Designing a Minibinder Against Human Hikeshi

A proline in a loop of the human protein Hikeshi sits at the heart of the site considered here, with hydrophobic side chains around it and acidic ones at the margins. A helical minibinder of 97 residues addresses this surface mainly through its first helix. All structures and outcomes described here are computed predictions, and none has been measured in an experiment.

Target sequence: MFGCLVAGRLVQTAAQQVAEDKFVFDLPDYESINHVVVFMLGTIPFPEGMGGSVYFSYPDSNGMPVWQLLGFVTNGKPSAIFKISGLKSGEGSQHPFGAMNIVRTPSVAQIGISVELLDSMAQQTPVGNAAVSSVDSFTQFTQKMLDNFYNFASSFAVSQAQMTPSPSEMFIPANVVLKWYENFQRRLAQNPLFW

Starting binder: SDRERLILLAKWAAIMLRKALRLARQGNTEEAKELIEKAILYLRRIEKLATTPEEEEIVEQAIEAAQEALQLLEQGKPDEVEEILQEAIELLEELIQ

Here is the predicted structure of the unmutated complex.
Amino acid sequence: MFGCLVAGRLVQTAAQQVAEDKFVFDLPDYESINHVVVFMLGTIPFPEGMGGSVYFSYPDSNGMPVWQLLGFVTNGKPSAIFKISGLKSGEGSQHPFGAMNIVRTPSVAQIGISVELLDSMAQQTPVGNAAVSSVDSFTQFTQKMLDNFYNFASSFAVSQAQMTPSPSEMFIPANVVLKWYENFQRRLAQNPLFW
Amino acid sequence: SDRERLILLAKWAAIMLRKALRLARQGNTEEAKELIEKAILYLRRIEKLATTPEEEEIVEQAIEAAQEALQLLEQGKPDEVEEILQEAIELLEELIQ
């Protein structure tokens, strides 16, 4: 149903379903995280008239969860980027994740997704500065990184006829991924903005 | 895959039926009926994806339960809807396993 991505980490695609209409992703070492991407996963979108309210939860000084409404994902906006770096000491929001989703570990935050009627979502107010209306730097970096990878890997592409008898498919030698990783990492260390 | 699509449809249908139950309890009968009708459309799609006799029987029973709930709401009997909607939801949870 949903995916969760943090830059430099593996994408999470197996949300914990804590109720029929509520889904949770754990974010270990959340204090190092600045942005989170939440997106629709799978081929079947929200039912008409429904969407997802997205919450961020972190443990307070007593280890109790503080939930904050980040914003929404809908069929019209099935992917959203949320800034969480400024939210780790903010006030809580009204939320539907009562005792069903208790944070037990002081270093682990959570992303909660509650499936809601669009009319109900229209009455909710996200915390300020959580939704990134401009995704310019992060999106530009991600697009540039993807373009760089594609262009590098494509320069090593061979036809299946050169590798095996099966026609028309293109193949990339397995070591190209490592070559790309090493080259990109080196360039980024020399100039973090080379992209 | 057809199995992955079946599970996803069943999850969406269960959410719609649970919300319809809450709306019926609040006296929002027309909104509850609309959600049940949408859920039945999803159950019909599940019926087309079902590949075993067990799955076919489960979805058929869920459709019958949802249709009965819709009739009870039209008859002005919202108090009788809860048990039948809960039965439909439990049938969908069996499909998801």

The proline is target Pro47. Binder Trp12 rests against it and against target Met1, Met40, Ile44, Pro45, Phe46 and Val115, while binder Arg18 and Lys19 form salt bridges with target Glu20 and Asp21, respectively. All replacements below are in the binder.

The first design has methionine in place of Ile15 and leucine in place of Met16, and is predicted to bind far more weakly than the start. On helix 1, Ile15 originally meets target Glu20, Asp21 and Val115, and Met16 meets target Pro47. The altered binder cannot be placed reliably, so its contacts offer no explanation.

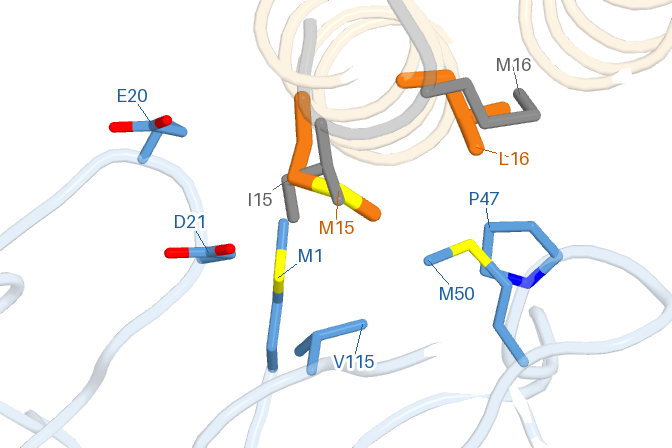
Methionine and leucine in place of Ile15 and Met16, with old side chains gray, new ones orange, and target residues including Glu20, Pro47 and Val115 blue. Each close-up shows one of several predicted models, with close polar atoms joined by dashes; some don't hold up in repeat predictions, and the text doesn't count them.

With leucine in place of both Met16 and Arg45, predicted affinity is again far lower. Arg45, on helix 2, only grazes target Ile44 in the starting complex. No dependable arrangement emerges, and the loss cannot be assigned to either replacement.

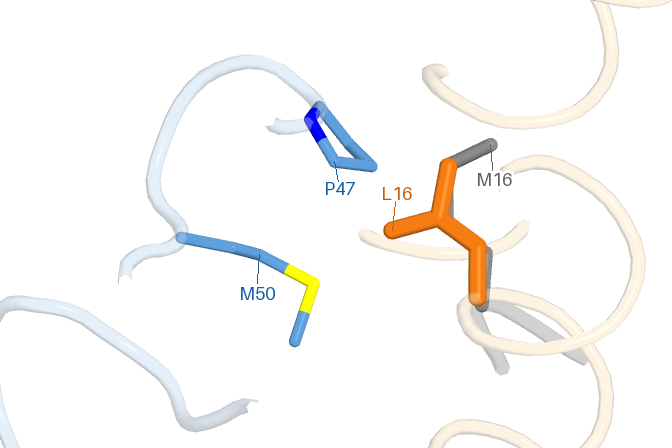
Leucine in place of Met16, beside target Pro47 and Met50.

Leucine in place of both Ile15 and Met16 is predicted to weaken binding greatly. Leucine is hydrophobic like the residues it displaces, so shape may matter near target Val115 and Pro47, but the modelled complex is too uncertain to show how.

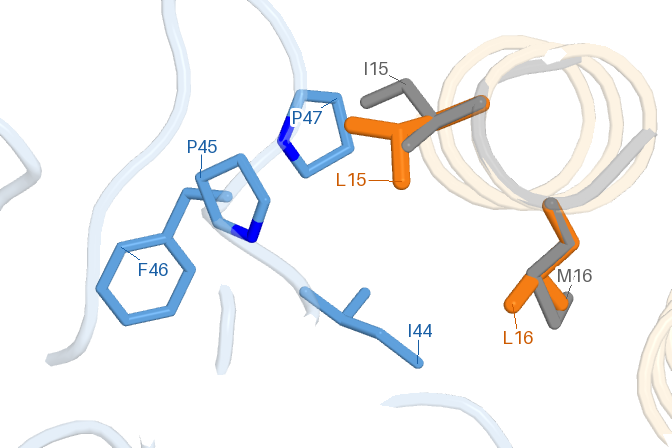
Leucine in place of Ile15 and Met16, near target Ile44 to Pro47, with the old binder overlaid on the new pose.

A design with leucine in place of Met16 and of Gln26 is predicted to bind more weakly. Leu16 keeps target Pro47 and adds Met50, binder Lys19 gains a salt bridge to target Glu116, and position 26 makes no lasting contact in either form. These gains do not explain the decline, and the start remains the best design so far.

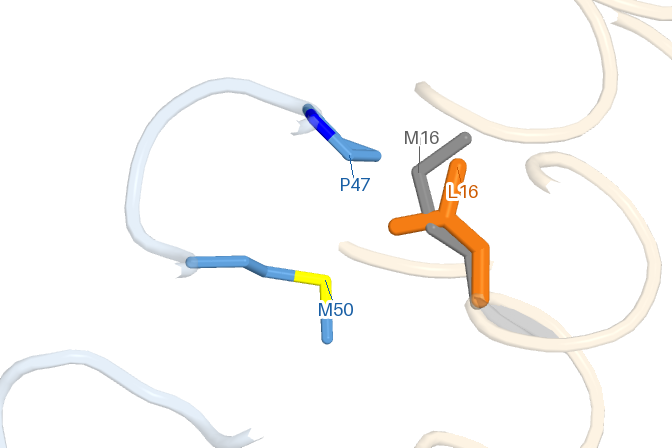
Target Pro47 and Met50 with leucine in place of binder Met16.

Isoleucine in place of Leu8, together with lysine in place of Glu93, is predicted to strengthen binding greatly. On helix 1, position 8 keeps target Ile44 but loses Met1. On helix 4, Glu93 holds a negative charge near target Glu20, whereas Lys93 lies against that residue and forms a salt bridge. Turning repulsion into attraction plausibly drives the gain, although neither replacement is tested alone. Both are carried forward.

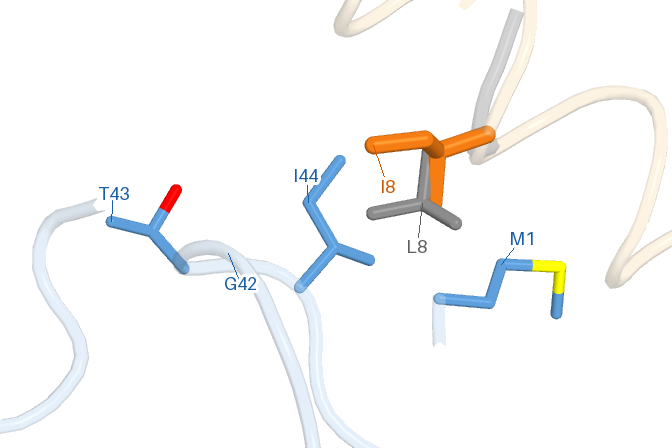
Isoleucine in place of Leu8, near target Met1 and Ile44.

Glutamine in place of Arg22 and arginine in place of Glu31 leave predicted affinity about level with the best design so far. Arg31, on helix 2, converts a like-charge approach to target Asp119 into a salt bridge. Gln22 gives up a bridge to target Asp21, along with an unfavorable approach to target Lys22. The effects may cancel, and the pair is not kept.

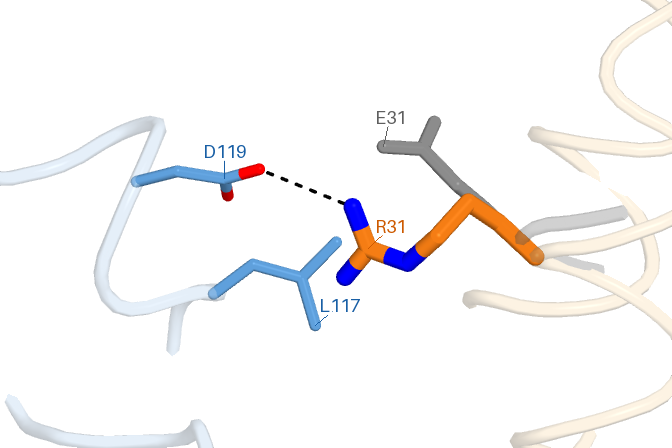
Arginine in place of Glu31, near target Leu117 and Asp119.

Glutamate in place of Arg5 makes little difference to predicted binding and is set aside. Either side chain leans on target Ile44 from the start of helix 1, which suggests that charge matters little here.

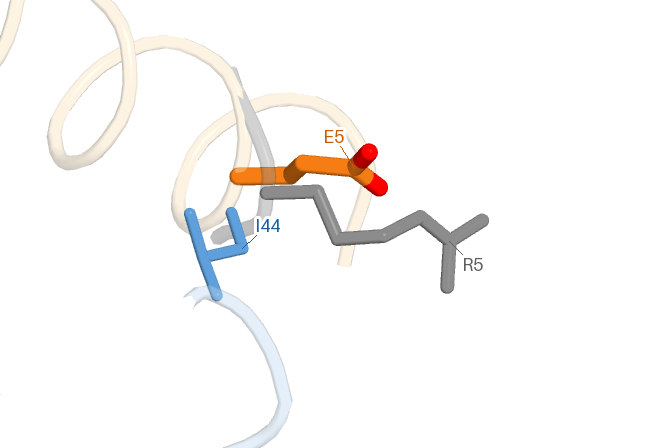
Glutamate in place of Arg5, beside target Ile44.

The next design puts threonine in place of Ile8, leucine in place of Met16 and glutamate in place of Lys93, and its predicted affinity is far lower. Thr8 still reaches target Ile44, and Leu16 still reaches target Pro47 and Met50, but the bridge to target Glu20 reverts to repulsion. That reversal is a likely cause, and the smaller, more polar threonine may contribute.

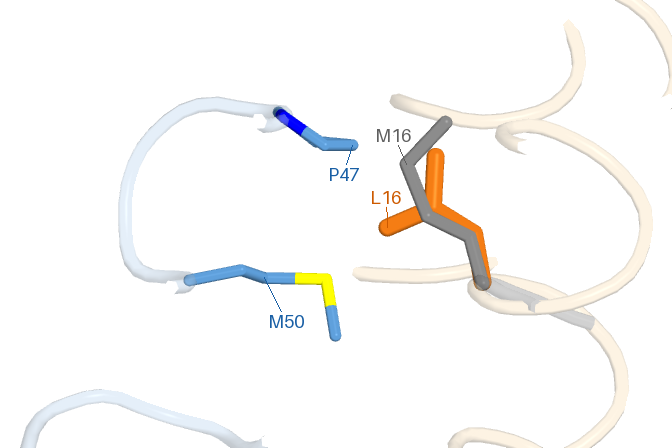
Leucine in place of Met16, shown with target Pro47 and Met50.

Phenylalanine in place of Ile8, again with leucine in place of Met16 and glutamate in place of Lys93, is predicted to diminish binding sharply. The lysine that pairs with target Glu20 is gone, and an aromatic ring may fit poorly beside target Ile44. Without a trustworthy model of this complex, both explanations remain conjecture.

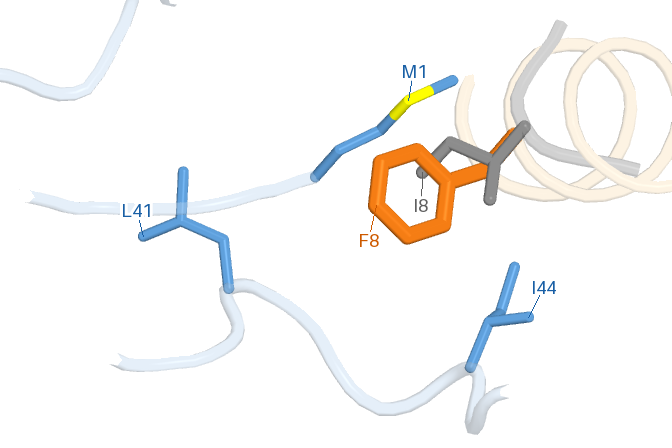
Phenylalanine in place of Ile8, near target Met1, Leu41 and Ile44.

Combining leucine in place of Met16, glutamate in place of Leu41 and tyrosine in place of Ile96 gives a design predicted to bind slightly more tightly. Leu16 retains the methionine's contacts with target Pro47 and Met50, and position 41, on helix 2, stays off the interface. Tyr96, on helix 4, newly brushes target Gln17 and Glu20. Its longer reach may help, but the small gain cannot be apportioned. All three replacements enter the best design so far, so Leu16 is acceptable in at least this setting.

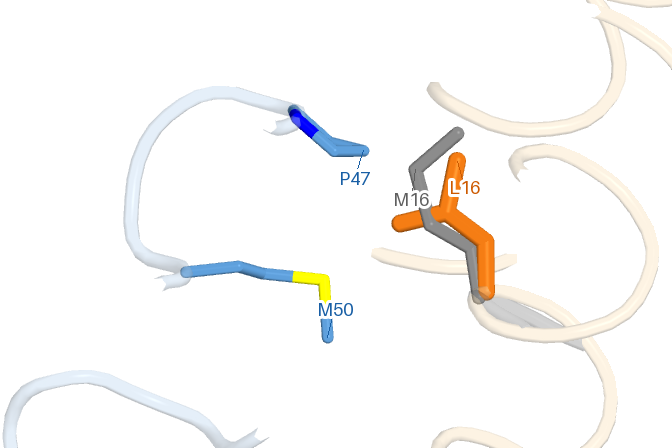
Leucine in place of Met16, next to target Pro47 and Met50.

Predicted binding is essentially unchanged by arginine in place of Glu31 with methionine in place of Lys38. Arg31 bridges to target Asp119, and Met38, also on helix 2, settles against target Pro47 and Glu48, where the lysine only skims Glu48. Binder Trp12, however, loses its packing and backbone hydrogen bond with target Ile44, perhaps offsetting these additions. The design is not retained.

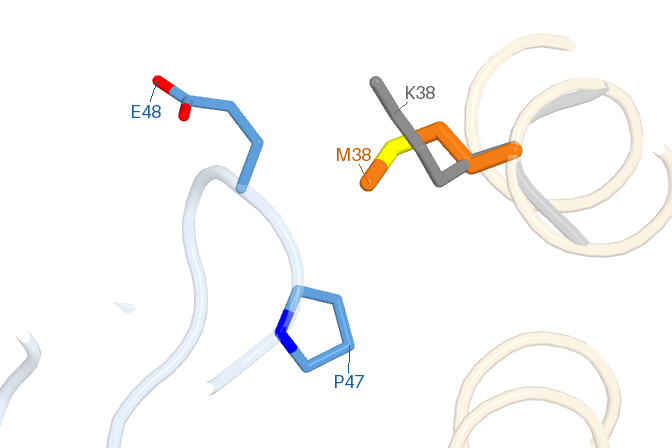
Methionine in place of Lys38, near target Pro47 and Glu48, with the old binder overlaid on the new pose.

Arginine in place of both Glu31 and Glu90 likewise leaves predicted affinity about the same. The bridge to target Asp119 forms again, and Arg90, on helix 4, removes a negative charge near target Glu20 without finding a partner. Apparently better charge matching thus brings no clear benefit, and the best design so far stands.

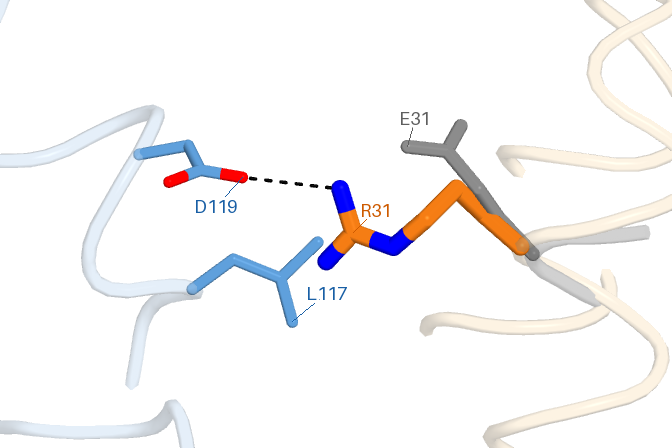
Target Leu117 and Asp119 with arginine in place of binder Glu31.

Alanine in place of Arg5, with arginine in place of Glu31, is predicted to boost binding slightly, and both are kept. The short alanine surrenders most of the contact with target Ile44, while Arg31 pairs with target Asp119. Because that bridge also appears in designs with no gain, the contacts alone do not account for the improvement.

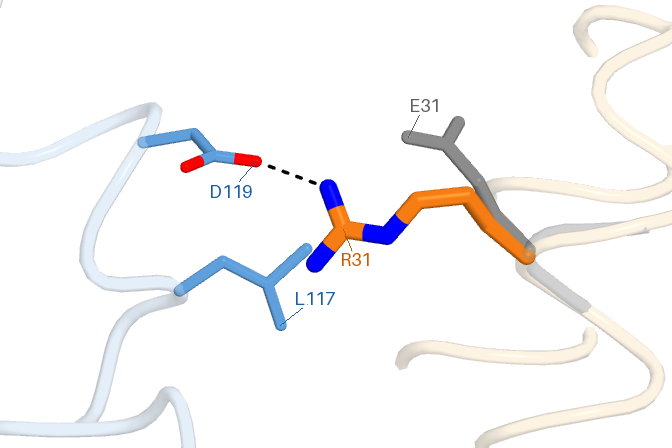
Arginine in place of Glu31, near target Leu117 and Asp119, with the old binder overlaid on the new pose.

With glutamine in place of Lys11, phenylalanine in place of Trp12 and glutamine in place of Tyr96, the binder is predicted to bind more weakly. Gln11 preserves a hydrogen bond to target Gln17 but no longer packs against it, and Gln96 loses the light touch on target Glu20. Phe12 gains target Ile44 but loses Met40 and Val115 and, lacking the indole NH, cannot hydrogen-bond to the backbone of target Pro45. The smaller ring is a probable, though not isolated, cause.

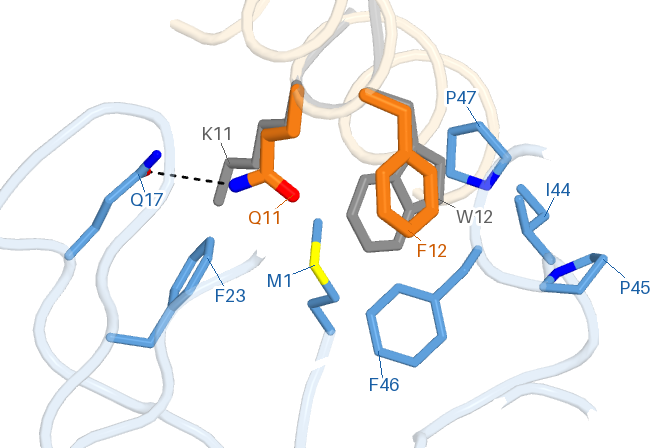
Phenylalanine in place of Trp12 and glutamine in place of Lys11, near target Met1, Gln17 and Ile44 to Pro47.

The best design overall carries Ala5, Ile8, Leu16, Arg31, Glu41, Lys93 and Tyr96. Its interface is modelled with confidence, and it is predicted to bind far more tightly than the start.

Final binder: SDREALIILAKWAAILLRKALRLARQGNTERAKELIEKAIEYLRRIEKLATTPEEEEIVEQAIEAAQEALQLLEQGKPDEVEEILQEAIELLKELYQ

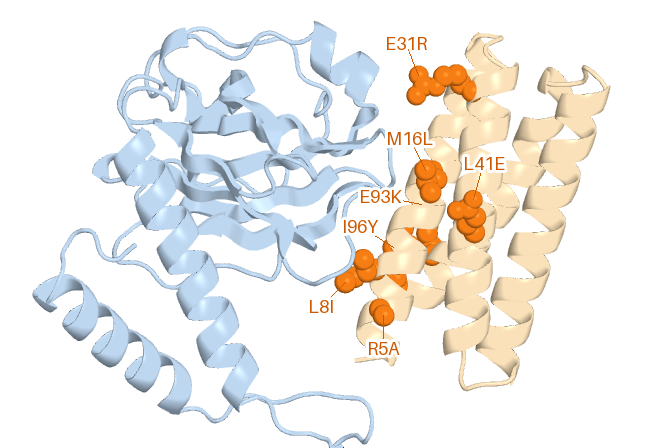
The final complex, with the target pale blue, the binder pale orange, and side chains that differ from the start as orange spheres.

The predictions favor a hydrophobic face on helix 1, laid against the target loop from Ile44 to Pro47 and the adjoining strands. At its center is tryptophan at binder position 12, offering both a broad ring and a hydrogen bond to the target backbone. Aliphatic side chains surround it at positions 8, 9, 15 and 16, supported from helix 2 by Leu35 and Tyr42. At the acidic margins the predictions favor positive charge: binder Lys93 and Arg18 for target Glu20, and binder Lys19 for target Asp21 and Glu116. A further bridge from position 31 appears to add little, and position 5 tolerates varied side chains.

The predictions argue against glutamate at binder position 93 and, less firmly, against threonine or phenylalanine at 8, phenylalanine at 12, and methionine or leucine at 15, each seen only alongside other replacements. Leucine at 16 also calls for caution, since it belongs to the best design yet recurs in many with lower predicted affinity.